Designing a minibinder against enoyl-CoA hydratase 1

The target is bacterial enoyl-CoA hydratase 1, or possibly one domain of it. The site is largely hydrophobic, formed by strands and neighboring loops around residues 86–95, 124–126 and 153–158.

Target sequence: MEKPYSTEIKNLEDLNKYLGKEIGISDWFEMSQEKVNSFAELTRDKQWIHIDQEKAAKYSPYKKTIAHGFHVLSYASQIVFQTLKLNNIALAVNYGLEKVRFPNATPANSKFRGTVSLTNIEEVSGGAKYTLKIIFQVEGEVKPVCVAEIISLIYSLPN

Starting binder, 65 residues: DNDIIKIDLFPDNPEGIIELFEDYAKKRGLKDMEKVRKIIEKVVEKYKGDIHKQYAEILKELAKL

Co-folded model of the target and the binder:
Amino acid sequence: MEKPYSTEIKNLEDLNKYLGKEIGISDWFEMSQEKVNSFAELTRDKQWIHIDQEKAAKYSPYKKTIAHGFHVLSYASQIVFQTLKLNNIALAVNYGLEKVRFPNATPANSKFRGTVSLTNIEEVSGGAKYTLKIIFQVEGEVKPVCVAEIISLIYSLPN
Amino acid sequence: DNDIIKIDLFPDNPEGIIELFEDYAKKRGLKDMEKVRKIIEKVVEKYKGDIHKQYAEILKELAKL
Repeated sequence: MEKPYSTEIKNLEDLNKYLGKEIGISDWFEMSQEKVNSFAELTRDKQWIHIDQEKAAKYSPYKKTIAHGFHVLSYASQIVFQTLKLNNIALAVNYGLEKVRFPNATPANSKFRGTVSLTNIEEVSGGAKYTLKIIFQVEGEVKPVCVAEIISLIYSLPN
Repeated sequence: DNDIIKIDLFPDNPEGIIELFEDYAKKRGLKDMEKVRKIIEKVVEKYKGDIHKQYAEILKELAKL
């Protein structure tokens, strides 16, 4: 089982040497039923497959309640924080997303984590727009529960 | 080394850019907000149509203060 790790980038130029490479693995996050219920309340998505444990046990193909896909995705920022350390950067913009897929469900009370790779870099004036691919996996499962392409825009500290 | 300021939006219009960089300046501890605003407005006009250049040049100018 791979250990969590991060990559530290000295500056914008240093980022290029990691293009096409895995750059980190986050710690495990527990997706407790309590967290799923809280997200359901906050977002007003109270479908039974997320919050009704009895009904899920009887009728869900997963036989357990499952987390909302967007809830799993929402860990992307913390996963990136744990796996990519940036130096000599003034401003970082959560720019957007490219593709996001949810190939499998995240069962309530499971653990998941993200593996991060740098898949694209686009130079802009004074900065870079780059894409991180995050593969979210549940402990003990091979098939990912989320695959997301996160776009960040960063600007260097001026010299 | 300075902490990175992180934002969840990317405004591309003058009013949005002014608001964003006024907040950035406050977080960086700059006090003379009239001077800050004048700098932002000047850069936005000078590099009209080049949003990334506006961002980079505002950061450069504010770092001099």

The binder's first strand pairs with the target's backbone, and its first and third helices lie alongside. All structures and binding effects here are computed rather than measured, so they may be mistaken. Each step mutates the working design, initially the starting binder, and is compared with it.

Step 1. What does Y55E do in the binder's third helix?

Prediction: It is expected to hurt badly, leaving no reliable binding pose. Tyr55 rests against target Leu91 and Tyr155, and a charged glutamate is probably a poor substitute for a ring on that hydrophobic surface.

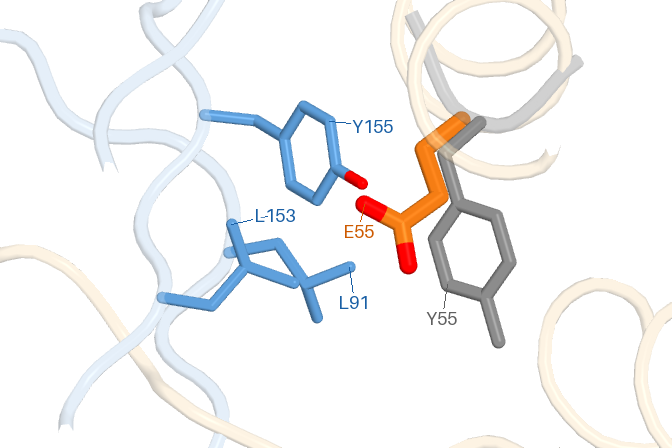
Y55E overlaid on the earlier pose near target Leu91, Leu153 and Tyr155, with the old side chain gray, the new orange and target residues blue. Throughout, dashed lines are the polar contacts of just the one model drawn; some don't hold up in repeat predictions, and the text doesn't count them.

Step 2. How does L59V fare, one helical turn along?

Prediction: Binding is predicted to diminish. Leu59 touches target Ala90 and Tyr155, whereas valine meets only Leu91, apparently too short to span the patch.

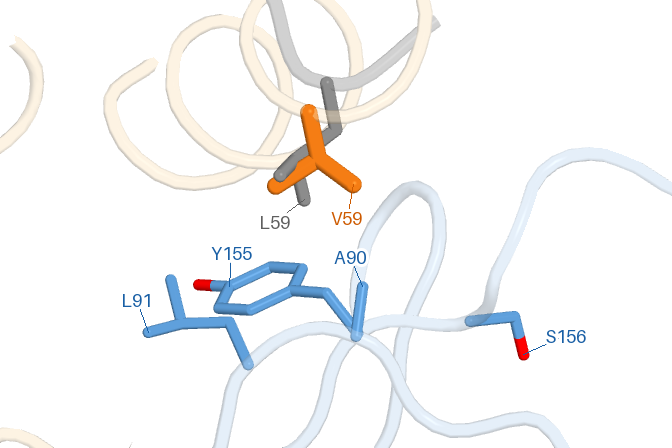
L59V beside target Ala90, Leu91 and Tyr155.

Step 3. What follows from N2W in the binder's N-terminal loop?

Prediction: Affinity is expected to fall sharply, and the complex becomes uncertain. Asn2 has no steady target contact to lose, so the contacts do not explain this.

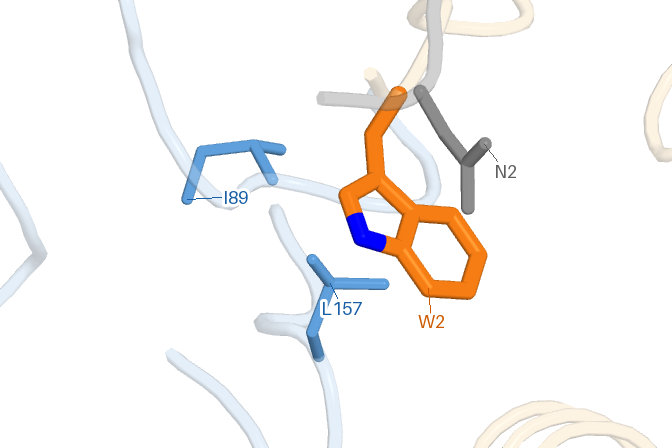
N2W with target Ile89 and Leu157.

Step 4. What about L59F+K60N in the third helix?

Prediction: The pair is predicted to diminish binding greatly, with no dependable pose. Leu59 had met target Ala90 and Tyr155, and Lys60 had met Pro158. Phenylalanine may crowd the interface, but the two effects cannot be separated.

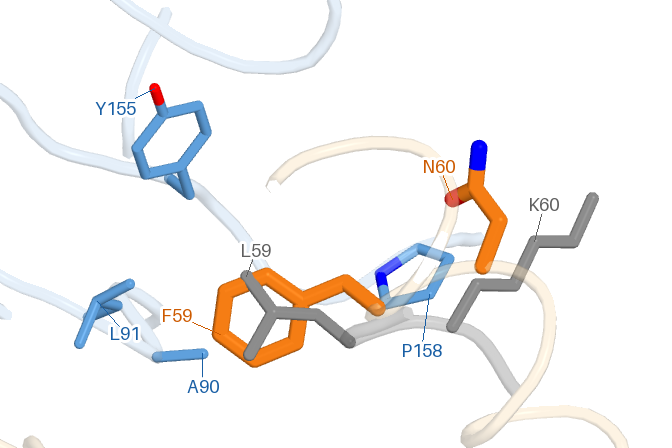
L59F+K60N near target Ala90, Tyr155 and Pro158.

Step 5. Does I4Y, just before the binder's strand, change anything?

Prediction: Expected affinity stays about the same. Like isoleucine, tyrosine touches target Leu86, Ile89 and Ala92, while trading Leu91 for Ala90. This spot seems to accept either hydrophobic shape. The working design keeps Ile4.

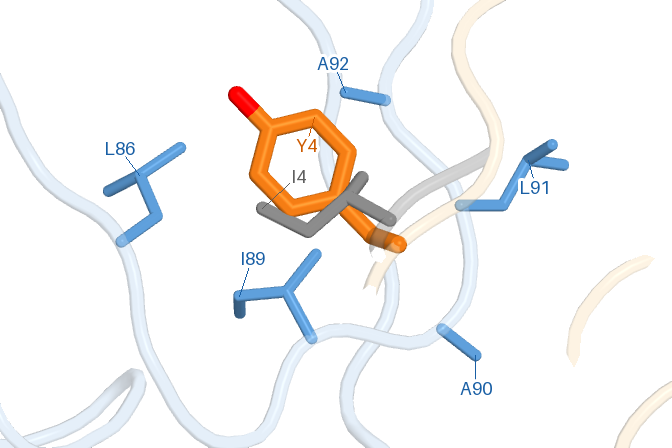
I4Y among target Leu86, Ile89, Ala90, Leu91 and Ala92.

Step 6. What happens with D8T, just after the strand?

Prediction: This is expected to hurt severely, and no convincing pose remains. Asp8 hydrogen-bonds to target Asn94. Threonine can form hydrogen bonds too, but may lack the carboxylate's reach and geometry.

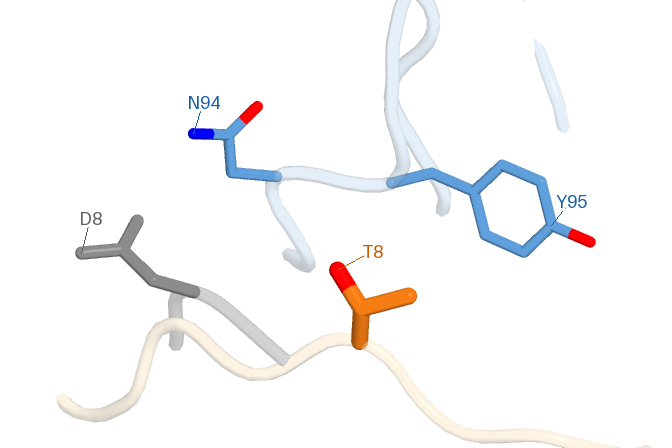
D8T overlaid on the earlier pose beside target Asn94 and Tyr95.

Step 7. How does L59I compare?

Prediction: It is predicted to boost binding. Isoleucine retains leucine's contacts with target Ala90 and Tyr155 and adds Leu91. Like valine it branches near the backbone, but its extra carbon plausibly lets it cover the whole patch. L59I enters the working design.

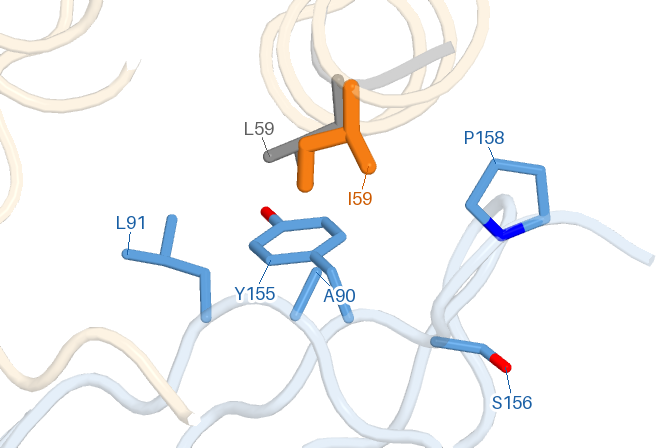
L59I beside target Ala90, Leu91 and Tyr155.

Step 8. What is the effect of A56S in the third helix?

Prediction: Little change in binding is expected. Ala56 grazes target Ser125, Gly126 and Tyr155. Serine hydrogen-bonds to the Ser125 backbone, and binder His52 also gains contact there. The new bond may merely repay the cost of shedding water, and Ala56 stays.

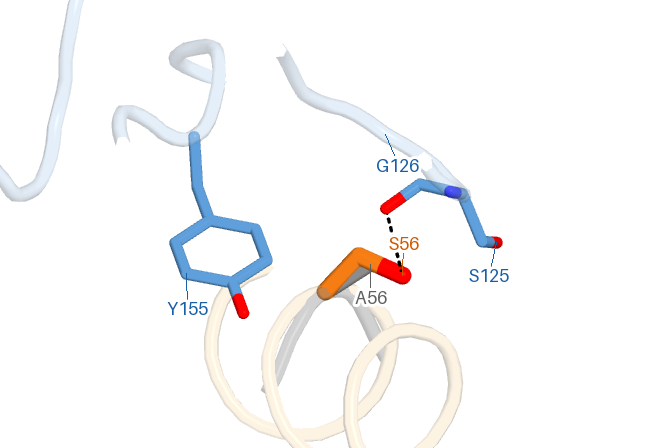
A56S near target Ser125, Gly126 and Tyr155.

Step 9. Where does F10H, in the loop after the strand, lead?

Prediction: It is expected to reduce affinity. Histidine keeps phenylalanine's contacts with target Val93 and Leu153, loses Tyr95 and hydrogen-bonds to Tyr155. That bond apparently cannot make up for a smaller, more polar ring on a hydrophobic patch.

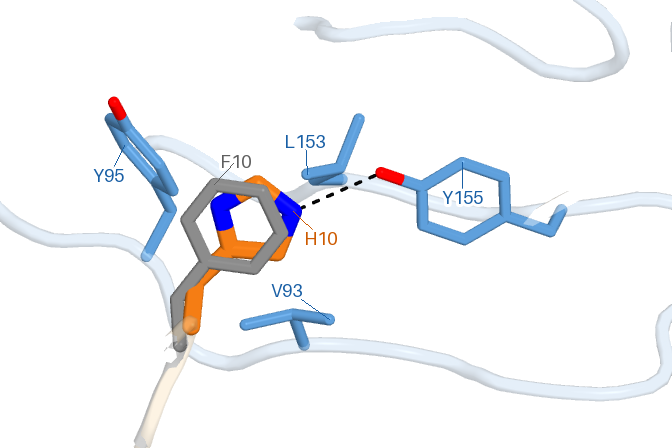
F10H among target Val93, Tyr95, Leu153 and Tyr155.

Step 10. What do I7L+K60L do in the strand and third helix?

Prediction: Together they leave predicted binding essentially level. Leu7 preserves contacts with target Leu91 and Val93 and backbone bonds to Ala92 and Asn94. Leu60 settles against target Pro158, which Lys60 by now only brushes, and binder Phe10 gains target Tyr155. Added contact need not mean added affinity, and neither mutation is kept.

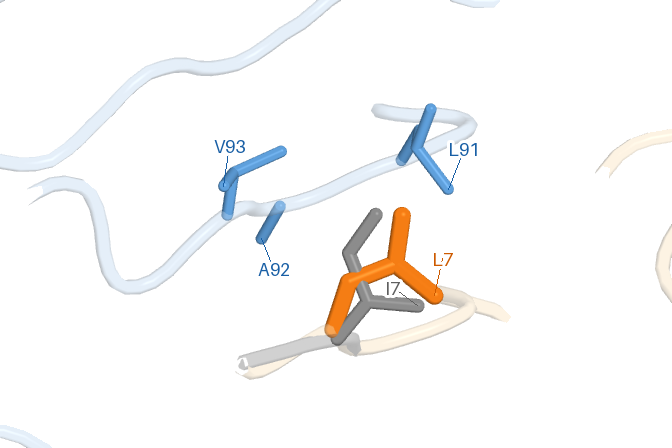
I7L beside target Leu91, Ala92 and Val93.

Step 11. How does the third helix respond to H52A?

Prediction: A large drop in affinity is expected, with the binder no longer reliably placed. His52 lies against target Val124 and Leu153 and hydrogen-bonds to Tyr155. Alanine probably fails to replace either role.

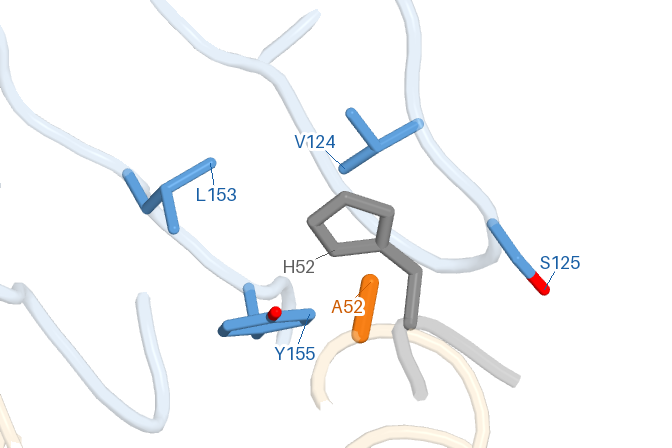
H52A near target Val124, Leu153 and Tyr155.

Step 12. What comes of Y24M in the first helix?

Prediction: It is expected to hurt. Tyr24 lightly touches target Ala90 and Leu91, and methionine only Leu91. Although binder His52 gains target Ser125, Arg28 loses its bond to the target's Ala90 backbone, Ile59 loses Ala90, and Ala63 loses Pro158. The ring may brace these neighboring binder contacts.

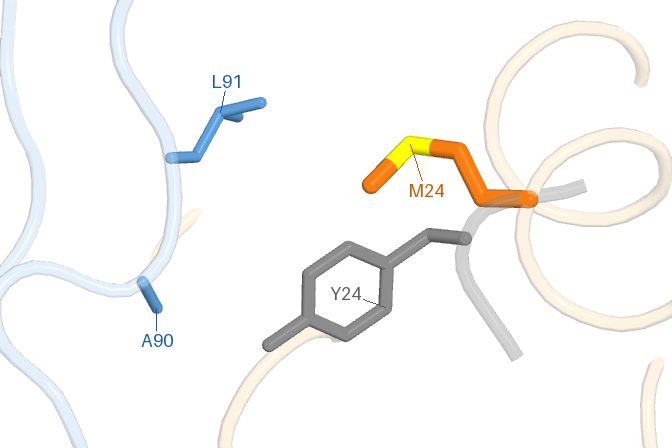
Y24M near target Ala90 and Leu91.

Step 13. What does I7V alone do in the strand?

Prediction: Affinity is expected to be enhanced. Valine keeps the same contacts with target Leu91 and Val93 and backbone bonds to Ala92 and Asn94, so these do not explain the gain. Valine suits strands and may simply fit more comfortably. I7V is carried forward.

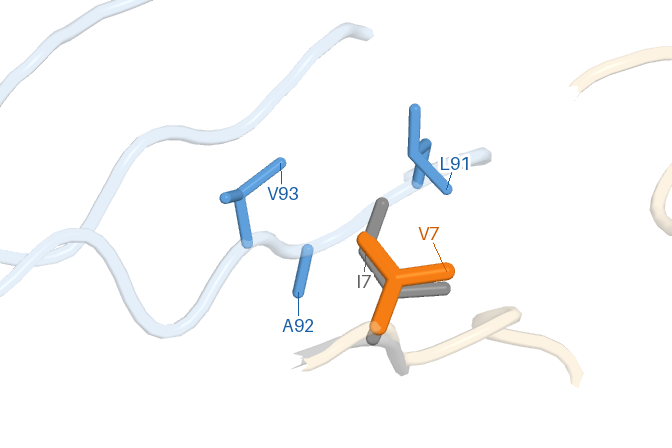
I7V beside target Leu91, Ala92 and Val93.

Step 14. How about D1N+D3K at the N-terminus?

Prediction: The pair is expected to help. Asn1 gives up aspartate's contact with target Lys85, while Lys3, like Asp3, just skims target Ile89 and Ala90. The contacts offer no explanation. Less negative charge could matter, but neither mutation can be credited alone. Both join the working design.

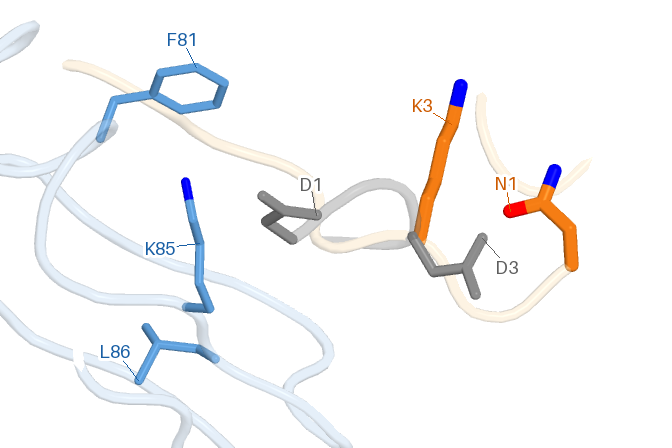
D1N+D3K with target Phe81, Lys85 and Leu86.

Step 15. What results from F10L+I59L, in the loop and third helix?

Prediction: Binding is predicted to diminish steeply. Leu10 still meets target Val93, Tyr95 and Leu153. Leu59 keeps target Ala90 and Tyr155 but loses Leu91 and Pro158, and binder Val7 and Phe21 also lose Leu91. Looser packing there agrees with step 7, though F10L may contribute.

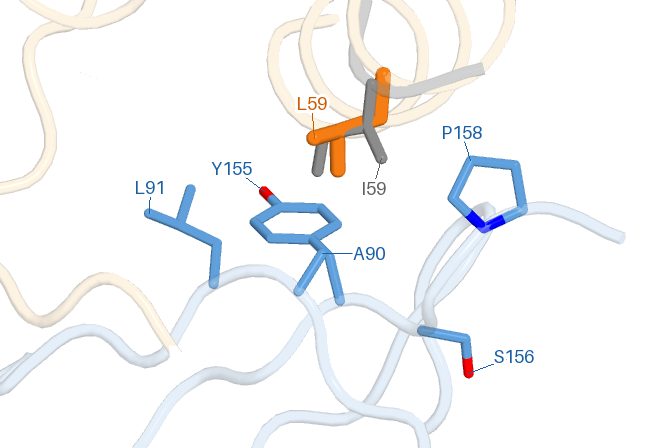
I59L beside target Ala90, Leu91, Tyr155 and Pro158.

Step 16. What does A56R do in the third helix?

Prediction: It is expected to hurt greatly, yielding no trustworthy pose. Alanine sits close to target Ser125, Gly126 and Tyr155. That gap accepts serine but probably cannot hold a long, charged arginine.

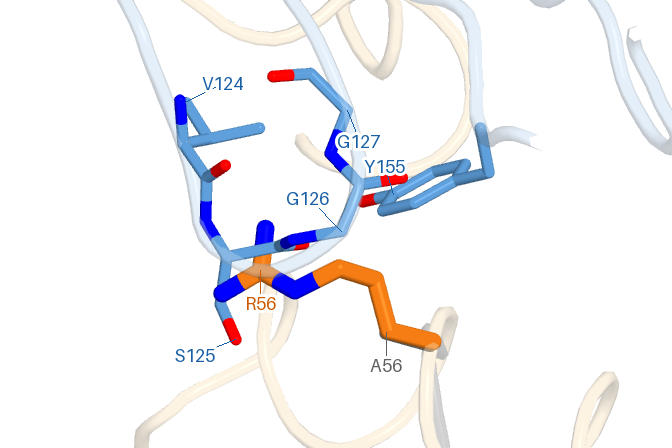
A56R overlaid on the earlier pose near target Ser125, Gly126 and Tyr155.

The best design overall carries D1N+D3K+I7V+L59I. It is predicted to bind far better than the starting binder, with a confidently modelled interface.

Final sequence: NNKIIKVDLFPDNPEGIIELFEDYAKKRGLKDMEKVRKIIEKVVEKYKGDIHKQYAEIIKELAKL

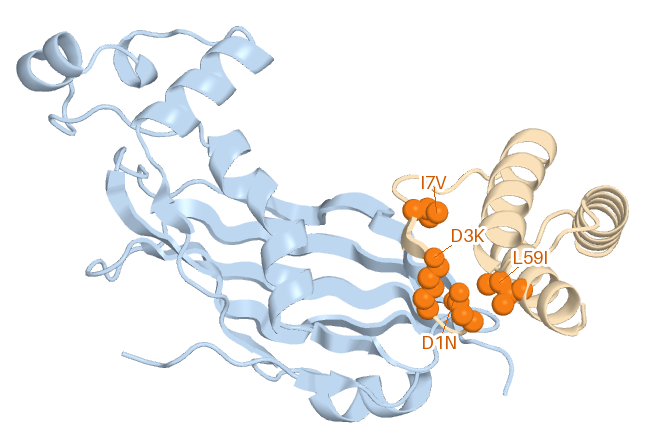
The final complex, with the target pale blue, the binder pale orange and side chains that differ from the start as orange spheres.

The predictions favor a binder whose Ile5 and Val7 pair with the target backbone at Ala90, Ala92 and Asn94, with Asp8 also bonding to Asn94. Around target Leu91 and Tyr155, they favor close hydrophobic packing from binder Tyr55 and Ile59, joined at Leu91 by Phe21. Binder Phe10 covers target Val93, Tyr95 and Leu153, while His52 supplies both packing and a hydrogen bond. Binder Tyr24 and Arg28 hold the edge at target Ala90.

Binder position 4 accepts isoleucine or tyrosine, position 56 suits a small residue, and the N-terminus does better with Asn1 and Lys3 together. The predictions disfavor charge at 55, bulk at 2 or 56, threonine at 8, histidine at 10, valine at 59, and losing the rings at 24 or 52.